Engineer: The target is a bacterial universal stress protein, with this sequence: MESWKAKLIIVGVDGSDASVDAASVAASLARSAGARLHIVTVVKPPEGWWGIIESPPTASALGNALEEAQRKVLDLTTSRVDLDGIEYETVEEIGDPGRALAGYCEQHEADLLVIGRHGAGLFDRLTIGSVTHRLLHDAPCPVMVVP

The starting minibinder is: MKKKKKIYPFKIYVEDPDGTERIFYLYIPRNPKNETKEEVEEIRKEIIELLDPYKVKKYEEVE

Folding the sequences together gives this model.
Amino acid sequence: MESWKAKLIIVGVDGSDASVDAASVAASLARSAGARLHIVTVVKPPEGWWGIIESPPTASALGNALEEAQRKVLDLTTSRVDLDGIEYETVEEIGDPGRALAGYCEQHEADLLVIGRHGAGLFDRLTIGSVTHRLLHDAPCPVMVVP
Amino acid sequence: MKKKKKIYPFKIYVEDPDGTERIFYLYIPRNPKNETKEEVEEIRKEIIELLDPYKVKKYEEVE
Repeated sequence: MESWKAKLIIVGVDGSDASVDAASVAASLARSAGARLHIVTVVKPPEGWWGIIESPPTASALGNALEEAQRKVLDLTTSRVDLDGIEYETVEEIGDPGRALAGYCEQHEADLLVIGRHGAGLFDRLTIGSVTHRLLHDAPCPVMVVP
Repeated sequence: MKKKKKIYPFKIYVEDPDGTERIFYLYIPRNPKNETKEEVEEIRKEIIELLDPYKVKKYEEVE
């Protein structure tokens, strides 16, 4: 293997101050490396949604609500982070945050994943969440945690 | 078996532009692309160089 080079950096965000701070660090890294940045938010749908999803009118309304919530998180994040000079995009994922982020990084061959201490969204709020522990064991790339 | 690799946690002490001291944690998994300790160390150095806007004060391994 030759030298590692950052071409794609992923940051997980949930709209919290910690995640916005992690996104600022990720943006700084992307700028330094000349890398692309993907700002990814993951929402876990409420329990029981699968029955609702099979009822088209209700499924559409619920899907719209989730998309609106994700858009608000992404809008908040991009409004507070200095993204000048960075090729970036925002990404909406649905599912378990740790699995979705790890899968996204693997699918896109990410070179670095950046997350806040509490992770991107619904992670454990104690020390380092269970999602972070899962990522550390199965991560396809280096993970930076910004407390 | 092949997913049971030792992770090398790494603590990076930095000072952000406003002078606030902070600690970032870097976890580099072992995989086919970085099988040796030397390869992991090289990746660590590259990532630290990207943190230039944050003044890196020191760094150390965390068990």

Analyst: All structures and binding effects here come from computation, not measurement.

Engineer: The first mutant is Tyr27Phe+Leu51Lys. The binder's Tyr27 pairs its backbone with target Val143 and packs on Leu136 and Val145, while its Leu51 rests on target Leu29 and Met144. Keep or toss, binding-wise?

Analyst: Toss; predicted binding worsens. Phe27 preserves the tyrosine's contacts, but Lys51 finds no steady partner. Putting a charge in place of leucine on a hydrophobic patch is the likelier cost. The starting design remains the reference.

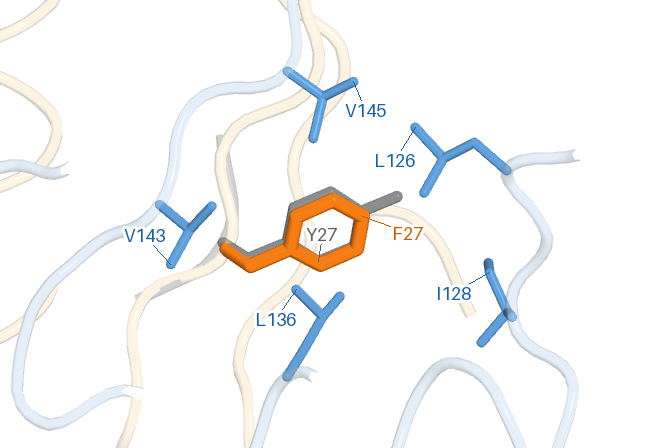
Tyr27Phe near target Leu136, Val143 and Val145, with the old side chain gray, the new one orange and target residues blue. Only one of the repeated predictions is pictured each time, with dashes for its possible hydrogen bonds; only those that persist from model to model count as bonds in the text.

Engineer: Next is Ile7Leu+Phe24Tyr+Ile28Met+Leu50Phe. On the target, Ile7 touches Leu136, Phe24 covers Val25, Met144 and Val146, Ile28 meets Pro142, and Leu50 sits against Trp4, Ser32 and Ala33. How does it stack up against the reference?

Analyst: Far behind in predicted binding, with no reliable placement on the target. The added hydroxyl at 24 or bulk at 50 might disrupt close packing, but the blame can't be assigned.

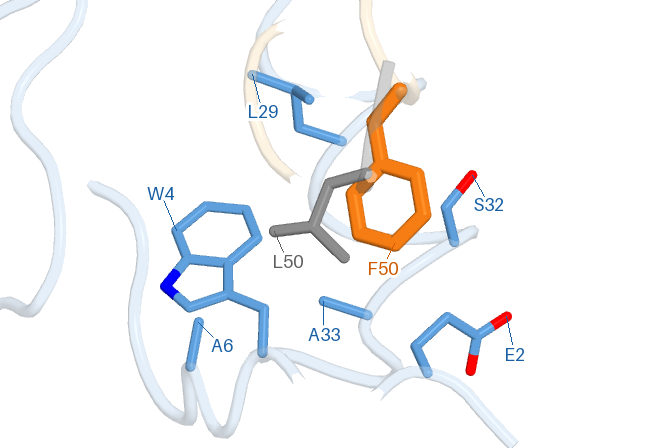
Leu50Phe with target Trp4, Leu29, Ser32 and Ala33.

Engineer: Leu26, in the binder's second strand, packs on target Met144. Is Leu26His going to bind worse?

Analyst: Yes, worse in the prediction. His26 still reaches Met144, while binder Ile47 shifts from target Pro142 to Leu112. A polar ring probably suits this greasy spot less well than leucine.

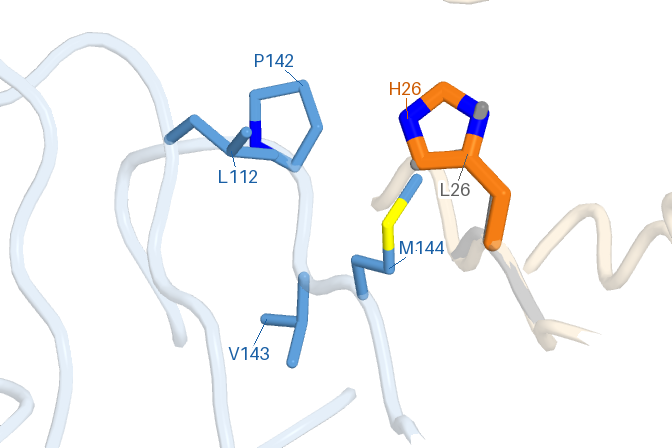
Leu26His with target Leu112, Pro142, Val143 and Met144.

Engineer: Now Ile7Leu alone, at the first-strand position touching target Leu136. Keep or toss?

Analyst: Either; computed binding is about the same, so the reference stands. Leu7 keeps that contact, while gains and losses elsewhere seem to cancel. Either branched hydrocarbon appears to serve.

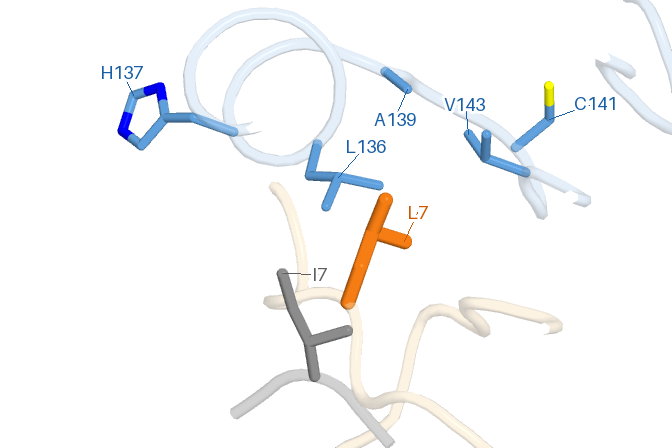
Ile7Leu with target Leu136, His137 and Val143.

Engineer: Take Lys3Ser+Leu26Phe+Ile28Val+Tyr54Leu. Lys3 has no stable contact, while Leu26, Ile28 and Tyr54 pack on target Met144, Pro142 and Val25, respectively. Where does it stand against the reference?

Analyst: Behind it on predicted binding. Phe26 spans Pro142 and Met144 and Val28 holds Pro142, but Ser3 stays unengaged and Leu54 lets go of Val25. The salt bridge from binder Arg22 to target Asp21 also disappears, as does packing by binder Tyr25 on target Pro147 and binder Ile47 on target Trp4. These scattered losses may outweigh the larger ring's reach.

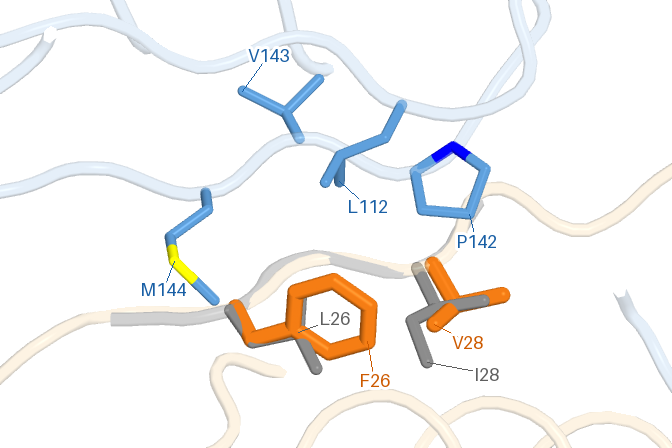
Leu26Phe and Ile28Val with target Leu112, Pro142, Val143 and Met144.

Engineer: Phe24Tyr+Tyr25Arg+Leu26Tyr+Tyr27Arg changes a stretch of the second strand. Its tyrosines pair backbones with target Val145 and Val143, and its side chains cover target residues including Val25, Leu136, Met144 and Pro147. Will it bind worse?

Analyst: Yes, it is predicted to be far worse, and no dependable bound arrangement emerges. Backbone pairing probably needs nonpolar packing around it, which the added charges and hydroxyls could spoil.

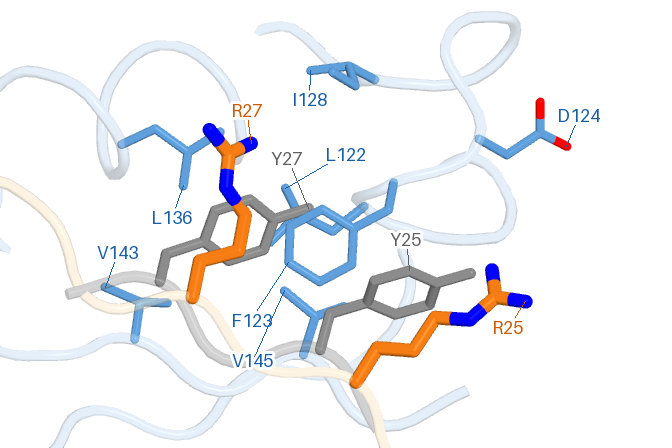
Tyr27Arg and Tyr25Arg with target Ile128, Leu136, Val143 and Val145.

Engineer: What about Ile7Trp+Ile28Val+Glu46Arg+Leu51Arg? The old residues touch target Leu136, Pro142, Trp4, and Leu29 with Met144, in that order. Keep or toss?

Analyst: Toss; modelled binding weakens. Trp7 adds target His133, Val28 stays on Pro142, and Arg46 adds a hydrogen bond to target Ser3, but Arg51 only grazes Leu29. As with lysine, a charge at 51 may be the problem, though neither substitution is isolated.

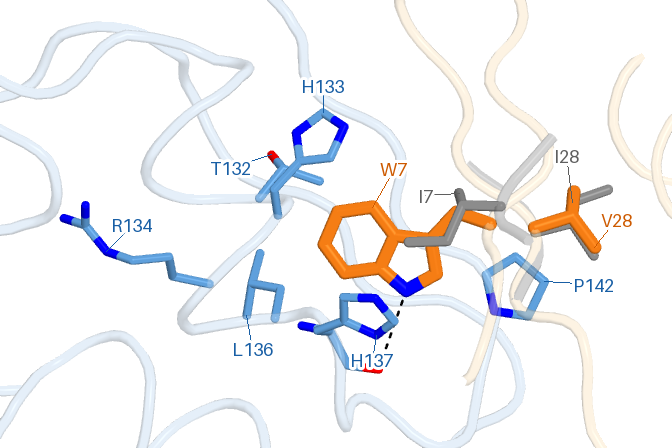
Ile7Trp and Ile28Val with target His133, Leu136 and Pro142.

Engineer: In Pro29Arg+Asp52Thr, the proline ends the second strand against target Cys141, and the aspartate is in a loop with no steady partner. How does it compare with the reference?

Analyst: Ahead of it in predicted binding, so it becomes the reference. Arg29 hydrogen-bonds to the backbone of target His137 and Ala139, while Thr52 makes no lasting contact. Arginine can donate hydrogen bonds to exposed carbonyls, which proline cannot. That plausibly explains the gain, although threonine could contribute.

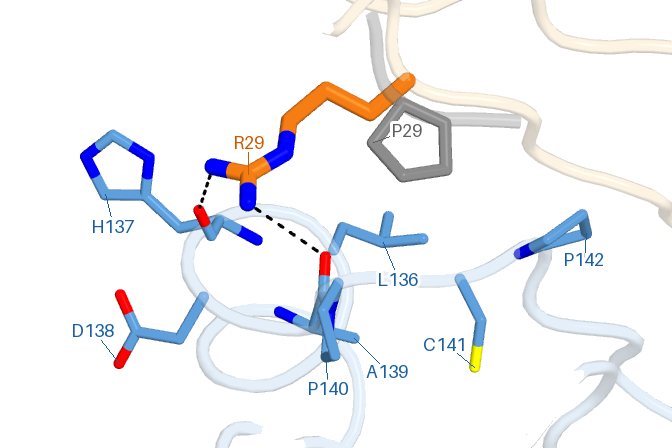
Pro29Arg with target His137, Ala139 and Cys141.

Engineer: Binder Ile23 only brushes target Pro147. Is Ile23Thr going to bind worse?

Analyst: No, about equally by prediction, and the reference is unchanged. Threonine brushes Pro147 too. There is probably little packing here to lose.

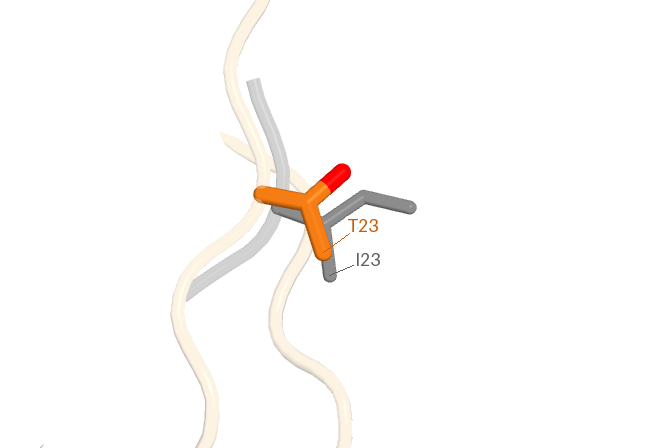
Ile23Thr, with no target residue close enough to be drawn.

Engineer: Glu42, on the binder's helix, has no regular contact with the target. Glu42Ile: keep or toss?

Analyst: Either; expected binding is essentially unaffected, and it isn't carried forward. Ile42 packs on target Met1, but a chain end is often mobile, so this contact may be worth little alone.

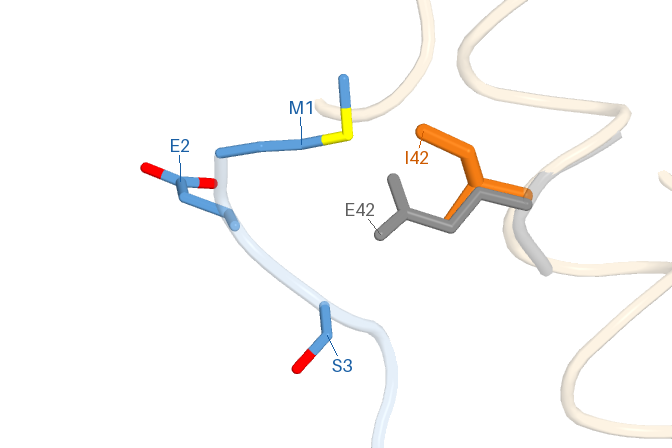
Glu42Ile with target Met1, Glu2 and Ser3.

Engineer: Next comes Ile28Arg+Leu50Met+Leu51Tyr+Pro53Val. On the target, Ile28 packs on Pro142, Leu50 on Trp4, Ser32 and Ala33, and Leu51 on Leu29, while Pro53 skims Ser28 and Ser32. How does it stack up?

Analyst: Far behind the reference in computed binding. Arg28 keeps Pro142 and Val53 settles on the serines, but Met50 merely grazes target Leu29 and Tyr51 loses steady contact. Binder Ile43 and Ile47 also leave target Trp4. The helix seems to lose its seat, though no single substitution can be blamed.

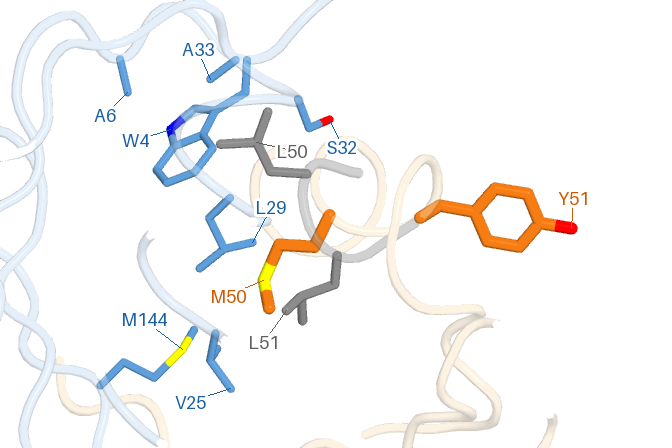
Leu50Met and Leu51Tyr with target Trp4, Leu29, Ser32 and Ala33.

Engineer: Consider Ile23Met+Tyr27Trp+Glu42Lys+Ile43Gln. Ile23 skims target Pro147, Tyr27 lies on target Leu136 and Val145, Glu42 is free, and Ile43 packs on target Trp4. Will this bind worse?

Analyst: Yes, the prediction is worse. Met23 and Trp27 keep the old contacts and Lys42 stays free, but Gln43 leaves Trp4 and just brushes target Pro142. Binder Leu50 also loses its packing and backbone hydrogen bond with target Ser32. A polar amide at 43 may loosen the helix's hold.

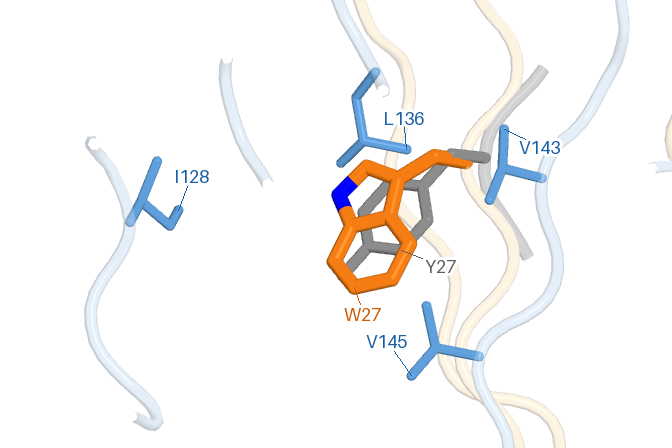
Tyr27Trp with target Ile128, Leu136, Val143 and Val145.

Engineer: Pro53, in the loop after the binder's helix, lightly touches target Ser28 and Ser32. Pro53Asp: keep or toss?

Analyst: Keep; predicted binding improves, making this the reference. Asp53 packs against Ser28 and hydrogen-bonds to it, although binder Tyr54 comes off target Val25. A carboxylate suits a serine hydroxyl, but removing proline may also let the loop settle more comfortably.

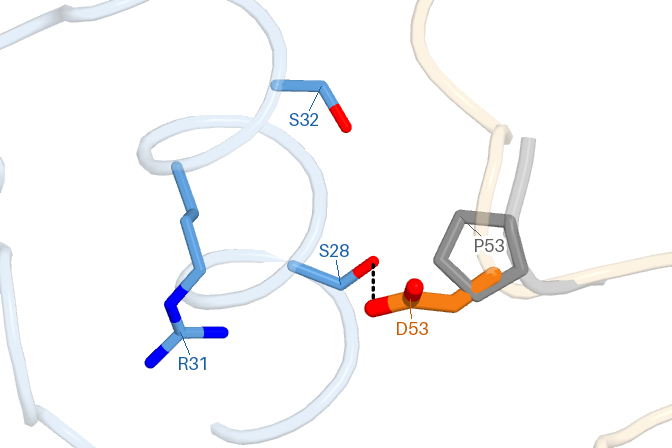
Pro53Asp with target Ser28, Arg31 and Ser32.

Engineer: Then Tyr27Phe+Asn34Ile+Glu42Ile+Ile43Val. Tyr27 packs on target Leu136 and Val145 and Ile43 on target Trp4, while Asn34 and Glu42 have no steady partners. How does it fare against the reference?

Analyst: Ahead in modelled binding, and all these substitutions carry forward. Phe27 retains the strand contacts and Ile34 reaches target Pro142. Ile42 packs on target Met1 and Ser3, Val43 on Met1 and Trp4, and binder Glu39 gains a hydrogen bond to Met1's backbone. Broader nonpolar coverage probably helps, but the credit belongs to the set, and Glu42Ile alone makes no clear difference on the earlier reference.

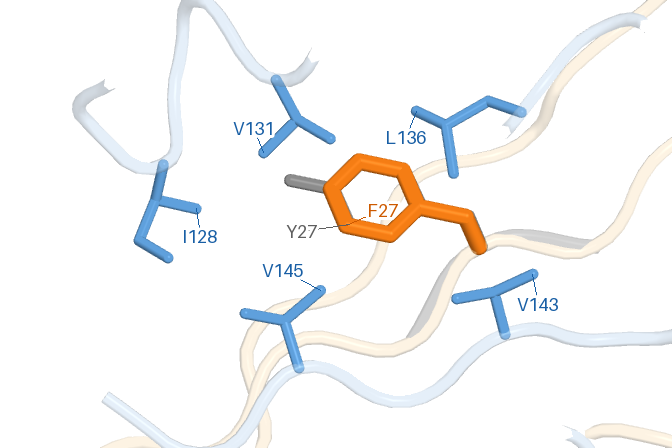
Tyr27Phe with target Ile128, Leu136, Val143 and Val145.

Engineer: Binder Ile28 sits on target Pro142. Is Ile28Phe going to bind worse?

Analyst: Yes, far worse as predicted. Phe28 still touches Pro142, and binder Leu50 loses target Trp4. Those contacts hardly explain so large a drop. The ring may be too bulky and displace the nearby helix.

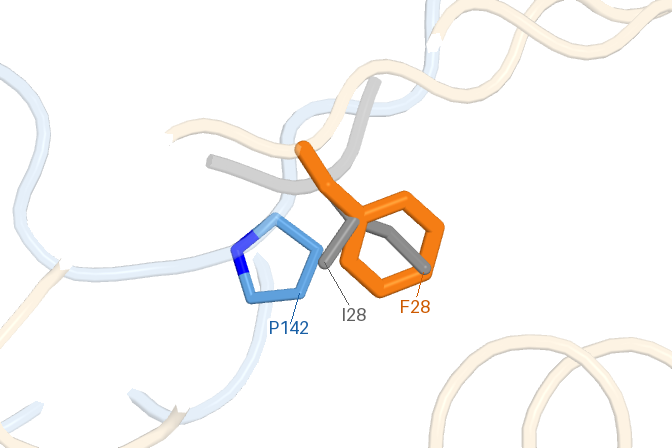
Ile28Phe with target Pro142.

Engineer: Ile23Phe returns to the binder position that just grazes target Pro147. Keep or toss?

Analyst: Either; computed binding hardly moves, so isoleucine stays. The ring does pack on Pro147, but as with threonine, the choice seems to matter little at this edge of the interface.

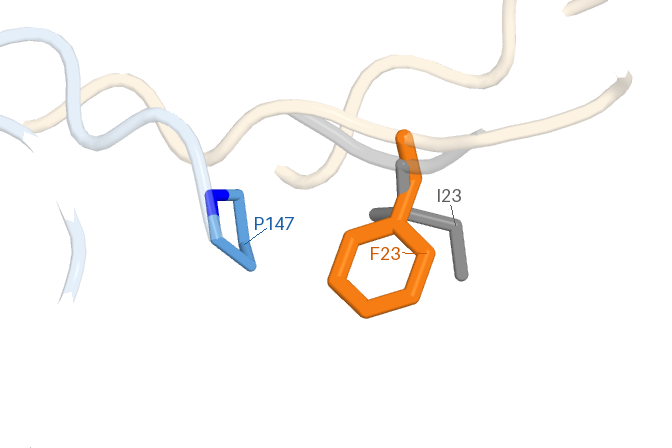
Ile23Phe with target Pro147.

Engineer: Binder Asp53 packs on target Ser28 and hydrogen-bonds to it. How does Asp53Ala stack up against the reference?

Analyst: Roughly level in predicted binding, so aspartate stays. Ala53 loses the hydrogen bond and has only a glancing contact with Ser28. The earlier gain may therefore owe more to removing proline than to adding that bond.

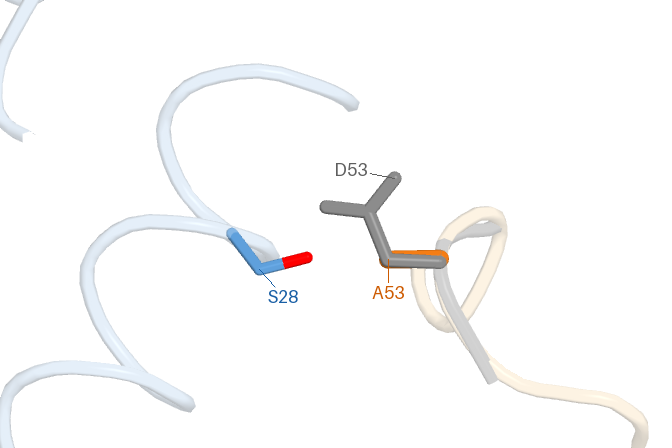
Asp53Ala with target Ser28.

Engineer: Which design is best overall?

Analyst: The one carrying Tyr27Phe+Pro29Arg+Asn34Ile+Glu42Ile+Ile43Val+Asp52Thr+Pro53Asp. It is predicted to bind far better than the start, with a confidently modelled interface in which Thr52 also hydrogen-bonds to target Ser32. Its sequence is: MKKKKKIYPFKIYVEDPDGTERIFYLFIRRNPKIETKEEVEIVRKEIIELLTDYKVKKYEEVE

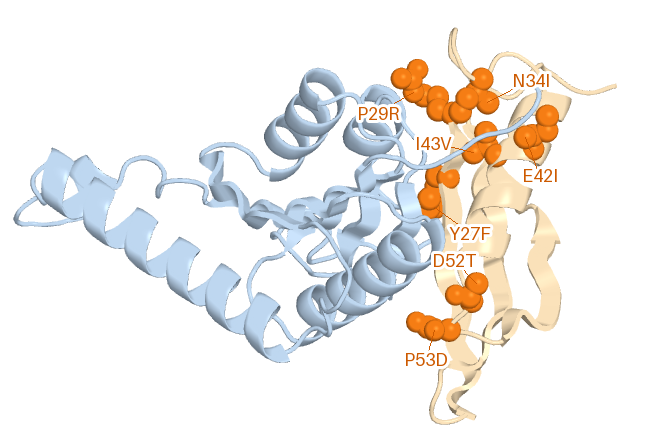
The final complex, with the target pale blue, the binder pale orange and side chains that differ from the start as orange spheres.

Engineer: So what does this target want from a binder?

Analyst: The predictions favor a strand that pairs with the backbone of target Val143 and Val145, surrounded by hydrophobic packing. That means aromatics at binder positions 24, 25 and 27, leucine at 26 against target Met144, isoleucine at 28 against target Pro142, and isoleucine or leucine at 7 against target Leu136. Arginines flank the strand, with binder Arg22 meeting target Asp21 and binder Arg29 reaching the backbone around target Ala139.

They also favor aliphatic side chains at binder positions 43, 47 and 50 around target Trp4, and leucine at 51 on target Leu29. Isoleucines at binder positions 34 and 42 extend the coverage, though their benefit appears only in combination. Binder position 23 is tolerant, and 53 is best given a small residue such as aspartate or alanine in place of proline.

The clearest things to avoid are histidine at binder position 26 and phenylalanine at 28. Mutants with several substitutions also warn, less directly, against charges at 25, 27 and 51, a polar residue at 43, and replacing Leu50. Extra contacts at the rim seem unlikely to make up for disturbing the hydrophobic center.